The target is a CheY-like receiver domain-containing protein from Microvirga.

Target sequence: MLASATVLVVDNDPITRELLEGILRTGGCQVLAAPTGNVGLLSLCQQRAQIDWLVTKISLPGLVDGWLLADEFHRHRPDRPVILLSEAIAEAECPSIDALVIPAIAPMRVLEALTSLGSDETSRLVNSPEIARAA

Starting minibinder: SKEREREAKRLIALLDKLIKRARKKGTPEARKEVIEFFEYILNSPDFKKNEEYREEAKEKYEDFLSQ

In silico complex, binder last:
């Protein structure tokens, strides 16, 4: 999957943002990093065709939170889940949005999730062959 | 103008949403975020040739600034 995929990372904590950036780049992704929800929103508006995945904190300071970013991402990529970074269990309860919720303290799970999502597309070709014709 | 018109309507809806949130917060930082977003959409290709939508966005923005 991950070769050449562009991931927008929105996280106002500079330490975790840089860690996520490094992890994802090591995994083969191109990364656009945004230190605020406002910058993230502008990136989604300006580069909508280039952004393949969104990884965002749910709670962000300012006017733009992760829910707003998820809605805007889905206007460009309606079939792709958003990875939401949760700092609290209550934030994890939103069944109306196509999203994977990952604790913000577990950034390696973000790479695992993106790898799994890319492998699922590839695995559909391998794990469910139309064996009925061969057999 | 087909896709650009659709995007202009979307950007105006976003402006409305940000204005509503900024009014609720009432902080200088929130006001600055609205100003930054408005400046972005005025310079957007989606608005350069859509004078109807540019006027609509300006009216919402001016109303916000007058609060």
């Amino acid at each position: 999957m991950l070769a050449s995929a562009t991931v927008l990372v929105v996280d106002n904590d500079p330490i975790t943002r840089e860690l996520l950036e490094g992890i994802l780049r090591t995994g083969g992704c191109q990364v656009l990093a945004a230190p605020t929800g406002n910058v993230g929103l502008l990136s989604l508006c300006q580069q909508r065709a280039q952004i393949d995945w969104l990884v965002t904190k749910i709670s962000l300071p300012g006017l733009v939170d992760g829910w707003l970013l998820a809605d805007e991402f889905h206007r460009h990529r309606p079939d792709r889940p958003v990875i939401l970074l949760s700092e609290a269990i209550a934030e994890a309860e939103c069944p109306s949005i196509d999203a994977l919720v990952i604790p913000a303290i577990a950034p390696m799970r973000v790479l695992e999730a993106l790898t799994s999502l890319g492998s699922d597309e590839t695995s559909r070709l391998v794990n469910s062959p139309e064996i009925a014709r061969a057999a | 103008s087909k896709e650009r018109e659709r995007e202009a309507k979307r950007l105006i809806a976003l402006l409305d949403k940000l204005i509503k949130r900024a009014r609720k917060k009432g902080t200088p930082e929130a006001r600055k975020e609205v100003i930054e977003f408005f400046e972005y959409i005025l310079n957007s290709p989606d608005f350069k040739k859509n004078e109807e939508y540019r006027e609509e966005a300006k009216e919402k923005y001016e109303d916000f600034l007058s609060q």

Nothing here is measured in a lab: every structure is computed, and every effect is judged from the predicted interface.

## Trial 1: positions 11, 21 and 25

Following Leu11→Arg, Arg21→His and Lys25→Asn in the binder's first helix, the target is predicted to be bound worse than by the baseline, our best design so far. In that starting design, Leu11 rests on target Cys45, Arg21 pairs with target Asp65, and Arg21 and Lys25 hydrogen-bond to the backbone of a target loop, at Leu63 and Gly62 respectively.

The edited binder sits differently, with Arg11 against target Thr26 and His21 against target Thr16, Leu19 and Ile105. It has probably lost its anchors, and we keep the starting design.

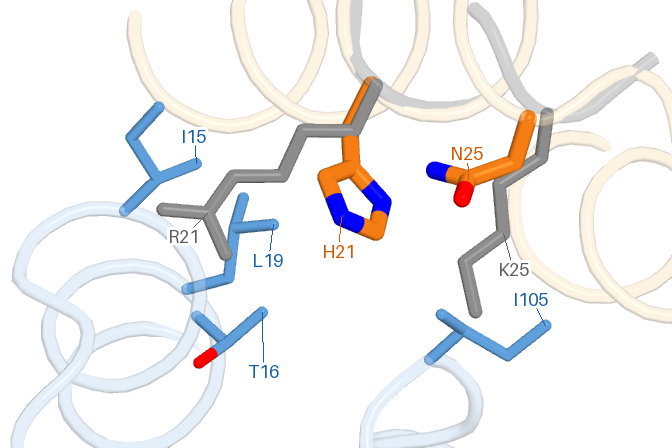
Arg21→His and Lys25→Asn near target Thr16, Leu19 and Ile105, with the old binder laid onto the new pose; old side chains are gray, new ones orange and target residues blue. Only one of the repeated predictions is pictured each time, with dashes for its possible hydrogen bonds; the description keeps to bonds found in a majority of the models.

## Trial 2: positions 13 and 17

The Ala13→Glu and Lys17→Ile edits boost predicted affinity for the target. Both lie in the first helix. Position 13 has no lasting target contact before or after, and Ile17 only grazes target Leu68, which the lysine leaned on. Elsewhere, binder Glu7 moves its salt bridge from target Arg48 to Arg75, while binder Asp46 picks up Arg48. The edited residues' own contacts don't explain the gain, but both edits enter the baseline.

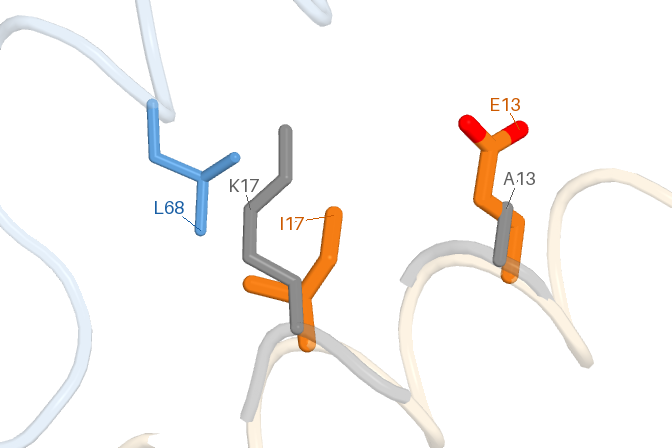
Lys17→Ile and Ala13→Glu, shown with target Leu68.

## Trial 3: positions 33, 37 and 40

Predicted affinity after Glu33→Lys, Phe37→Trp and Tyr40→Trp is sharply reduced. We are now on the binder's second helix, where the two tryptophans still cover target Leu41, Leu42, Cys45 and Gln46. What disappears is hydrogen bonding, from Tyr40 to target Gln46 and from Glu33 to the backbone of target Leu63. A glutamate can accept a bond from a backbone amide and a lysine cannot, so position 33 is a suspect, though the larger rings may contribute.

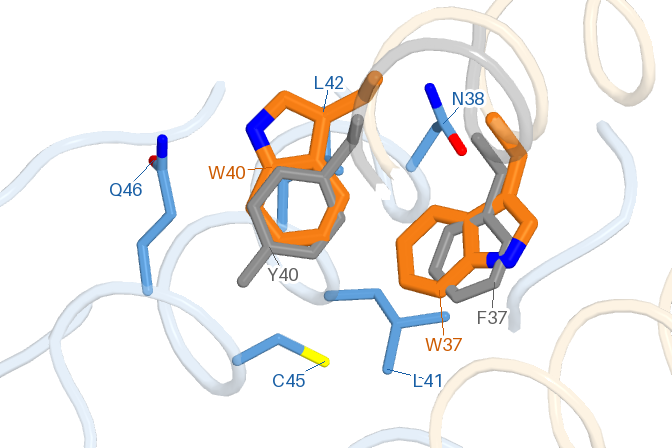
Tyr40→Trp and Phe37→Trp beside target Leu41, Leu42, Cys45 and Gln46.

## Trial 4: positions 25, 30 and 36

When Lys25→Asn, Ala30→Ser and Glu36→Leu are introduced into the baseline, modelled binding is left essentially unchanged. Lys25 only brushes the target loop in this baseline, as does Asn25, and Ser30 is small enough to keep alanine's contact with target Leu63. Leu36 gives up a hydrogen bond to target Asn38, which suggests that bond is dispensable. We carry none of these edits forward.

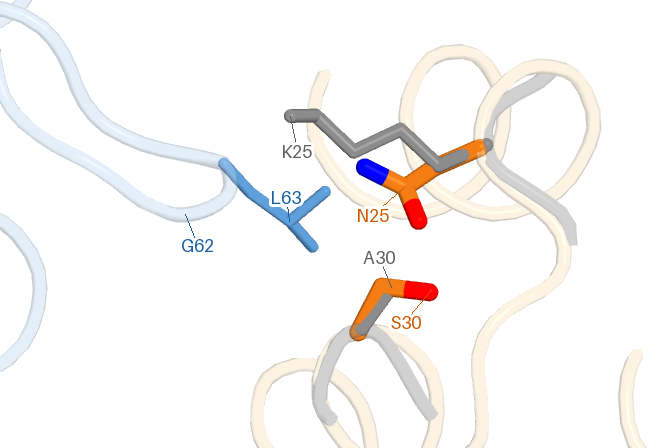
Lys25→Asn and Ala30→Ser next to target Gly62 and Leu63.

## Trial 5: positions 11, 14 and 21

With Leu11→Phe, Leu14→Arg and Arg21→Met, the binder is expected to bind far less tightly. It can't be placed reliably on the target, so we have only the old contacts to reason from. Methionine cannot reproduce Arg21's salt bridge to target Asp65. The other edits add bulk where Leu11 meets target Cys45, and charge where Leu14 lies near target Leu41 and Leu68. Any of these could unseat the first helix.

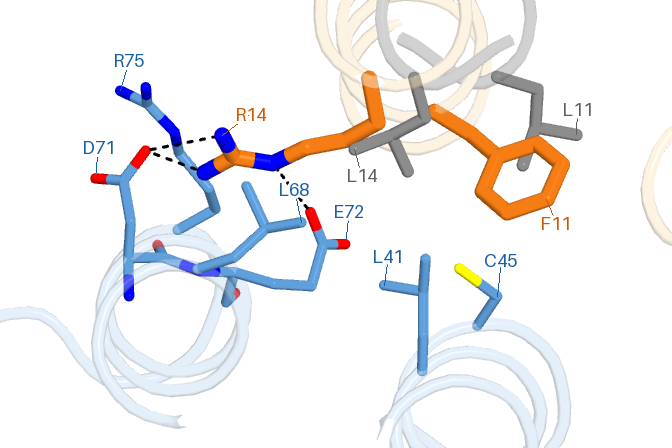
Leu14→Arg and Leu11→Phe, shown with target Leu41, Cys45, Leu68 and Glu72.

## Trial 6: positions 35, 36 and 46

If we introduce Ile35→Arg, Glu36→Val and Asp46→Glu, what we see is tighter predicted binding. Position 35 makes no persistent target contact either way. Val36 trades the hydrogen bond to target Asn38 for light contact with Asn38 and Leu42. On the third helix, Glu46 keeps the salt bridge to target Arg48, and binder Glu7 now joins it.

The longer acid may reach that arginine more comfortably, though we can't separate the three edits. All go into the baseline.

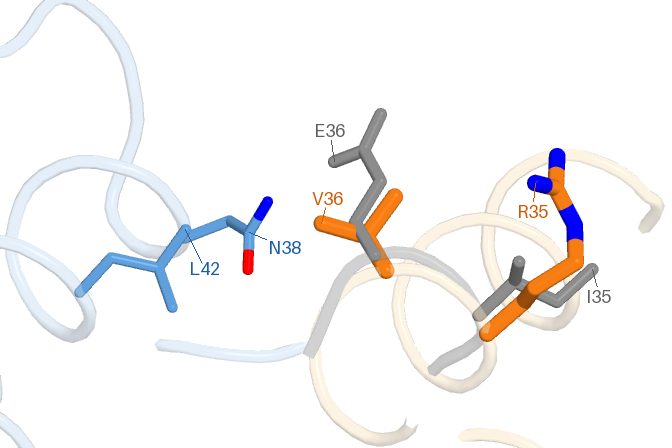
Glu36→Val and Ile35→Arg, shown with target Asn38 and Leu42.

## Trial 7: positions 10 and 17

Following Arg10→Tyr and Ile17→Trp, we predict that the target will be bound far worse than by the baseline. Binder Arg10 forms a salt bridge with target Glu72 while lying close to the like charge of target Arg75. Tyrosine touches both, but offers Glu72 only a neutral hydrogen bond. Trp17, meanwhile, loses isoleucine's contact with target Leu68. Large rings may fit poorly along this side of the helix.

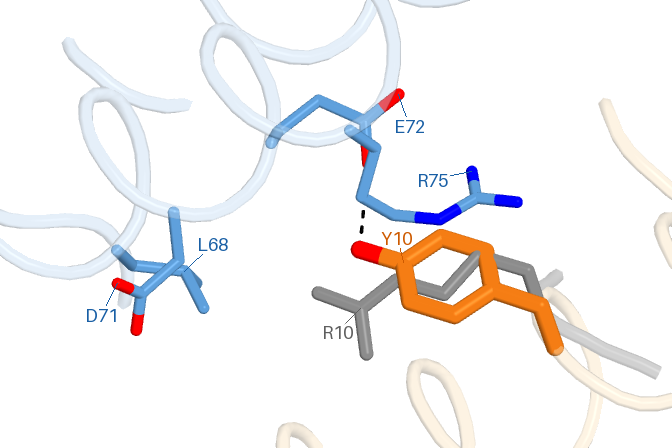
Arg10→Tyr near target Asp71, Glu72 and Arg75.

## Trial 8: positions 10 and 22

The Arg10→Tyr and Ala22→Val edits severely compromise computed affinity. This time Tyr10 lies against target Arg75 with no bond to Glu72. Val22 still meets target Leu63, but nearby, binder Lys25 loses its hydrogen bond to target Gly62, so the branched side chain may crowd the loop. Tyrosine is common to both of these large losses, although it is accompanied by another edit each time.

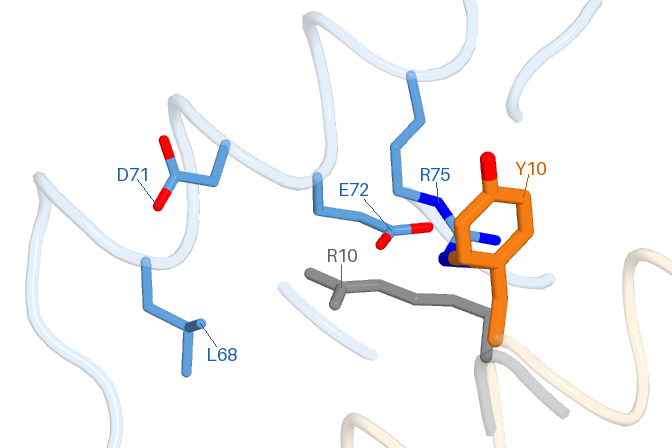
Arg10→Tyr with target Leu68, Asp71, Glu72 and Arg75.

## Trial 9: positions 10 and 40

Predicted affinity after Arg10→Ala and Tyr40→His is about the same. Ala10 loses the salt bridge to target Glu72, but also removes the positive charge beside target Arg75, and those effects may cancel. So the lost bridge alone probably doesn't explain the tyrosine results. His40 keeps contact with target Leu42 while letting go of Cys45 and Gln46, at no evident net cost. The baseline stays.

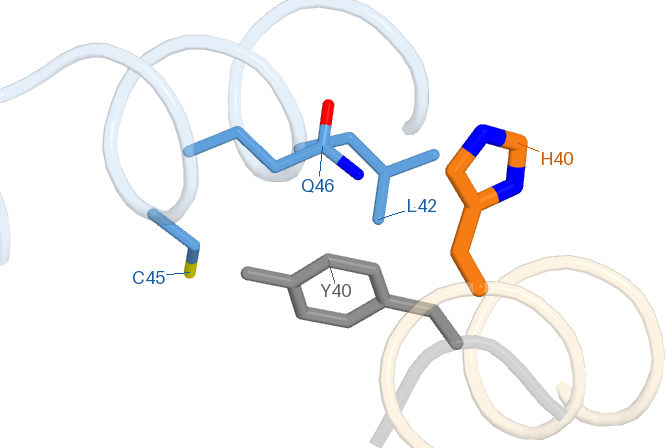
Tyr40→His facing target Leu42, Cys45 and Gln46.

## Trial 10: positions 18, 21 and 33

When Leu18→Phe, Arg21→Pro and Glu33→Thr are introduced into the baseline, predicted binding is greatly weakened. No trustworthy arrangement of the complex emerges. All three original residues touch target Leu63, and Arg21 and Glu33 also hydrogen-bond to its backbone. Proline lacks arginine's reach and tends to break helices, threonine is shorter than glutamate, and phenylalanine needs extra room. Together they plausibly dismantle the pocket around that leucine.

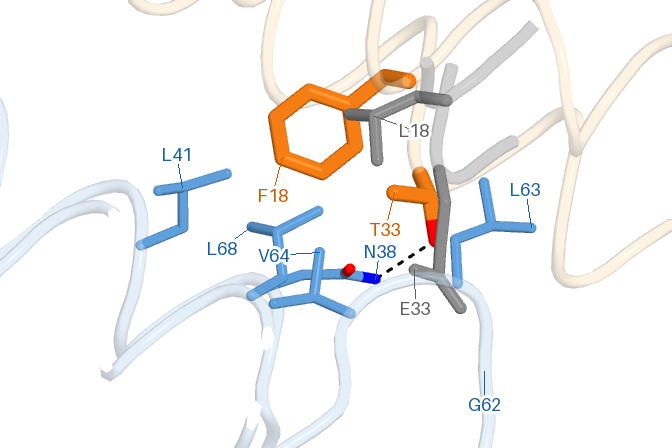
Leu18→Phe and Glu33→Thr, shown with target Leu41, Gly62, Leu63 and Leu68.

## Trial 11: positions 7, 36 and 37

With Glu7→Arg, Val36→Pro and Phe37→Tyr, the binder is expected to bind less tightly. Glu7 bridges to target Arg48 and Arg75, whereas Arg7 puts a positive charge right beside Arg48. Pro36 skims target Asn38 and may strain the second helix, while Tyr37 keeps the ring's contacts with target Leu41 and Leu42. Repulsion is a reasonable explanation, but it isn't isolated here.

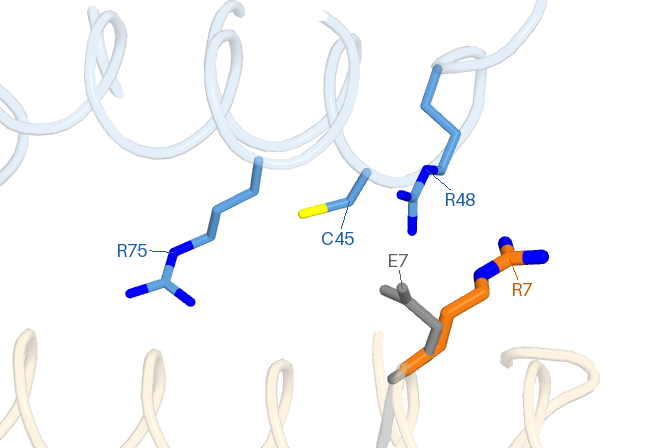
Glu7→Arg near target Cys45, Arg48 and Arg75.

## Trial 12: positions 40 and 46

If we introduce Tyr40→Asp and Glu46→Asp, what the prediction shows is steady binding. Like histidine before it, Asp40 retains only the contact with target Leu42. Asp46 still pairs with target Arg48, and binder Glu3 replaces Glu7 as that arginine's other partner. It seems several arrangements of acids can satisfy it. We leave the baseline as it is.

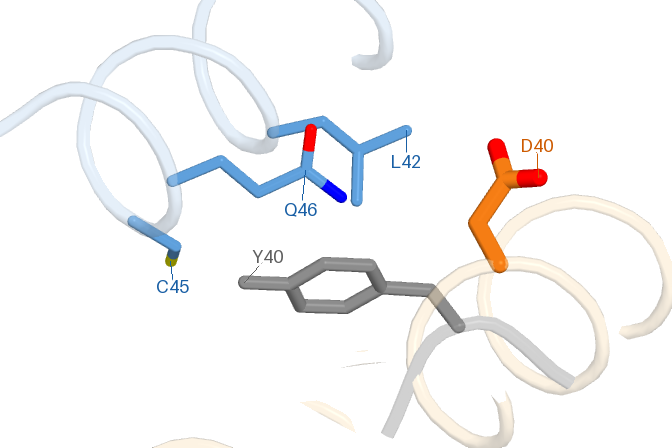
Tyr40→Asp beside target Leu42, Cys45 and Gln46.

## Trial 13: positions 7, 22 and 33

Following Glu7→Gln, Ala22→Leu and Glu33→Asn, the target is predicted to be bound much worse than by the baseline. Neutral Gln7 gives up the salt bridges to target Arg48 and Arg75. Leu22 still touches target Leu63, but Asn33 leaves the loop for target Asn38, and its backbone hydrogen bond goes too. Extra bulk at 22 and a shorter reach at 33 could both loosen the hold on the loop.

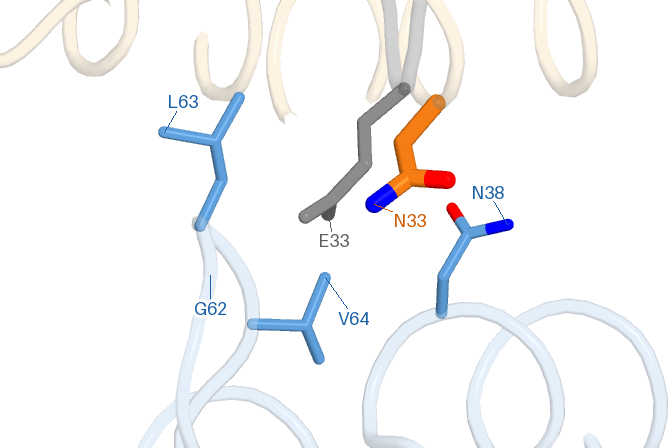
Glu33→Asn with target Asn38, Gly62, Leu63 and Val64.

## Trial 14: positions 40 and 47

The Tyr40→Phe and Phe47→Gly edits boost modelled affinity. Phe40 covers target Leu42, Cys45 and Gln46 just as tyrosine does, and a ring without the hydroxyl may suit this partly greasy patch better. Position 47, on the third helix, has no consistent target contact in either form, so any effect there is probably indirect.

Elsewhere, binder Arg10 gains a salt bridge to target Asp71, and binder Glu7 loses its bridge to target Arg75. We can't credit either edit alone, and both join the baseline.

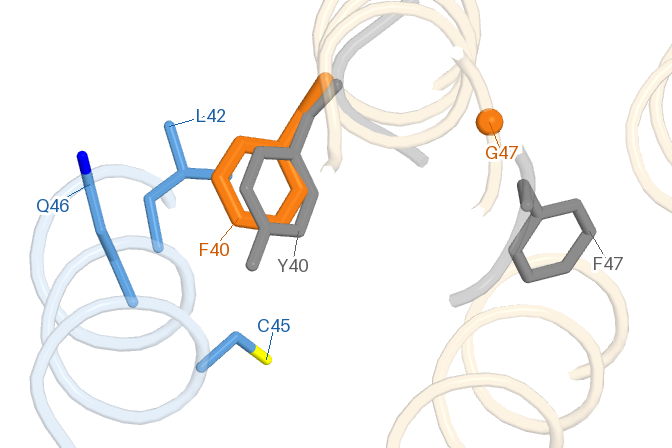
Tyr40→Phe and Phe47→Gly, shown with target Leu42, Cys45 and Gln46.

## Trial 15: positions 14 and 17

Computed affinity after Leu14→Glu and Ile17→Val is greatly reduced. Leu14 lies against target Glu72, so the edit places one acid beside another, and also against the hydrophobic target Leu41. Binder Arg10 loses its bridge to target Asp71 as well. Since Val17 grazes target Leu68 much as isoleucine does, the new charge at 14 is the likelier cause.

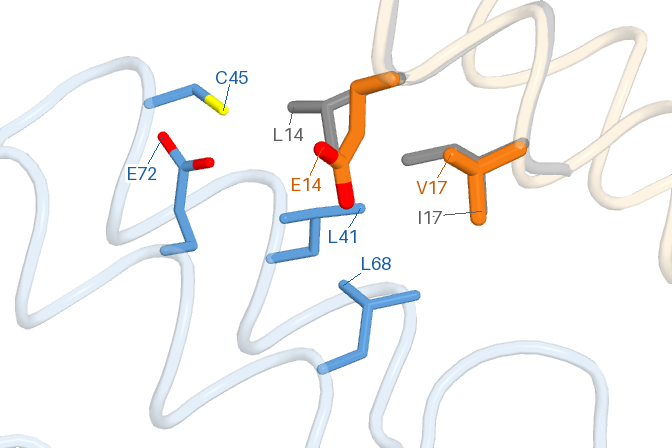
Leu14→Glu and Ile17→Val near target Leu41, Leu68 and Glu72.

## Trial 16: positions 25 and 33

When Lys25→Pro and Glu33→Leu are introduced into the baseline, predicted binding is weakened. Both positions lose hydrogen bonds to the target backbone, at Gly62 and Leu63 respectively, and binder Ala30 comes away from Leu63. Leu33 still lies against the loop, but its side chain cannot hydrogen-bond. Filling the space may not be enough, although the proline could also distort the first helix.

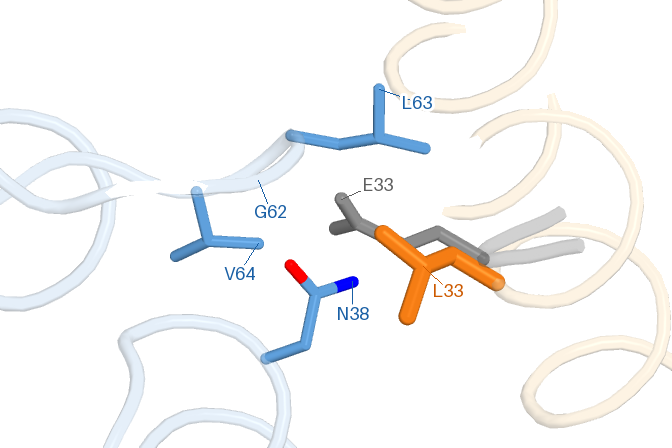
Glu33→Leu beside target Asn38, Gly62 and Leu63.

## Trial 17: positions 7, 22 and 40

With Glu7→Gly, Ala22→Leu and Phe40→Leu, the binder is expected to bind much less tightly. Position 7 has only glancing contacts before and after. Leu22, despite its size, makes less contact with target Leu63 than alanine does, and Leu40 leaves target Leu42, Cys45 and Gln46 for Asn38. Binder Arg21 no longer rests on target Leu63, nor binder Phe37 on target Leu42. Both helices appear to shift, perhaps because position 22 has too little room.

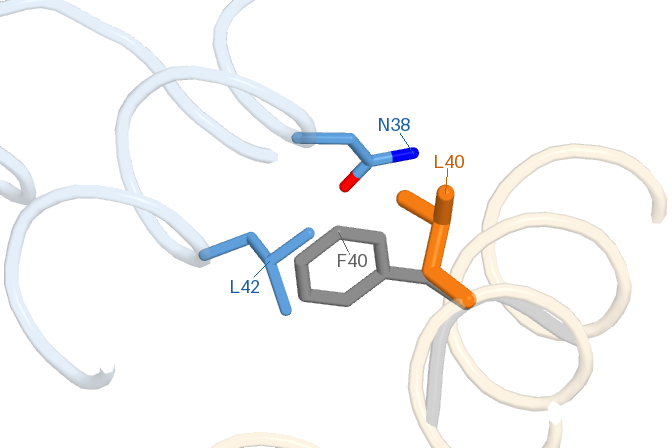
Phe40→Leu near target Asn38 and Leu42, with the old binder laid onto the new pose.

## Trial 18: positions 7 and 33

If we introduce Glu7→Asp and Glu33→Lys, what we see is far looser predicted binding. Asp7 keeps its charge and even forms a salt bridge with target Arg48. Lys33 stays against the loop but loses the hydrogen bond to target Leu63. Binder Lys25 also loses its bond to target Gly62, and binder Ala30 its contact with Leu63. As in trial 3, suspicion falls on the lysine at 33.

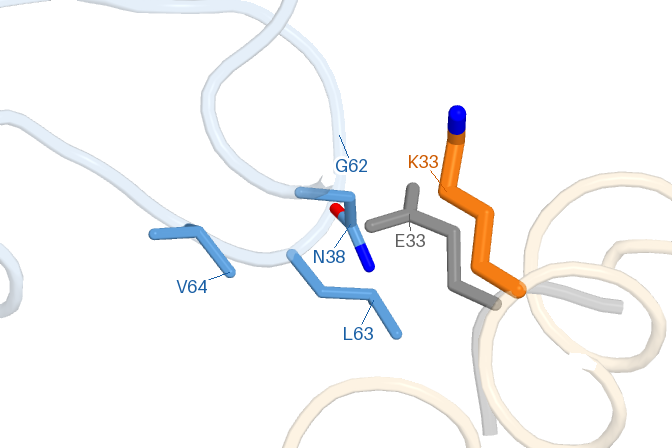
Glu33→Lys next to target Asn38, Gly62 and Leu63.

## Trial 19: positions 21 and 33

Following Arg21→Gly and Glu33→Arg, we expect the target to be bound far worse than by the baseline. The binder's placement is too uncertain to read new contacts. Glycine removes the side chain that engages target Leu63, Asp65 and Leu68, while arginine at 33 replaces a hydrogen-bond acceptor with a donor. The loop is probably released from both helices at once, and we keep the baseline.

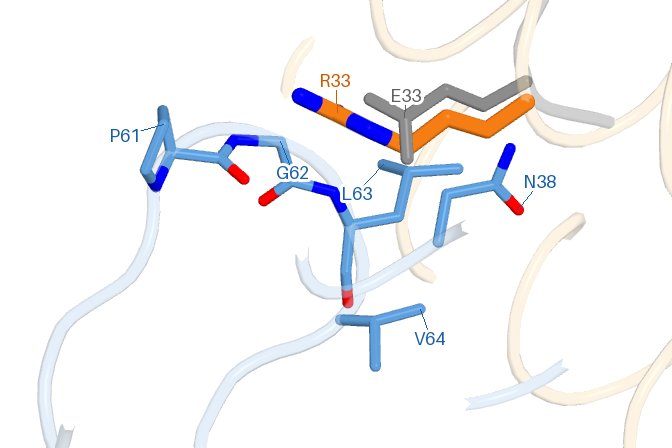
Glu33→Arg near target Pro61, Gly62 and Leu63, with the variant laid onto the earlier design's pose.

## What this target wants

The best design is the one from trial 14: SKEREREAKRLIELLDILIKRARKKGTPEARKEVRVFFEFILNSPEGKKNEEYREEAKEKYEDFLSQ

It carries Ala13→Glu, Lys17→Ile, Ile35→Arg, Glu36→Val, Tyr40→Phe, Asp46→Glu and Phe47→Gly. Its interface is modelled with confidence, and it is predicted to bind far better than the start.

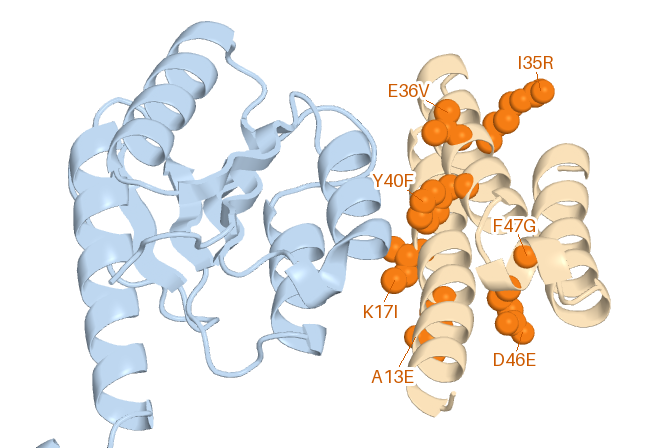
The final complex, with the target pale blue, the binder pale orange and side chains that differ from the start as orange spheres.

Above all, the predictions favor preserving the grip on the target loop around Leu63. Binder Arg21 and Glu33 hydrogen-bond to its backbone, Arg21 pairs with target Asp65, and binder Leu18, Ala22 and Ala30 surround the leucine. Every trial that replaces Arg21 or Glu33, or enlarges Ala22, fares worse, though always alongside other edits.

On the target's helices, they favor nonpolar binder side chains: Leu11 against Cys45, Leu14 against Glu72, Phe37 against Leu41 and Leu42, and Phe40 across Leu42, Cys45 and Gln46. Position 40 also tolerates histidine or aspartate in the combinations tried. Binder Arg10 suits target Asp71 and Glu72, although alanine appears acceptable, and acids are welcome near target Arg48.

The predictions argue against tyrosine at binder position 10, charge at 14, a positive residue at 7 or 33, and prolines in the contacting helices. The predicted gains come from conservative changes at the interface combined with edits at its rim or beyond, with the residues around the loop left intact.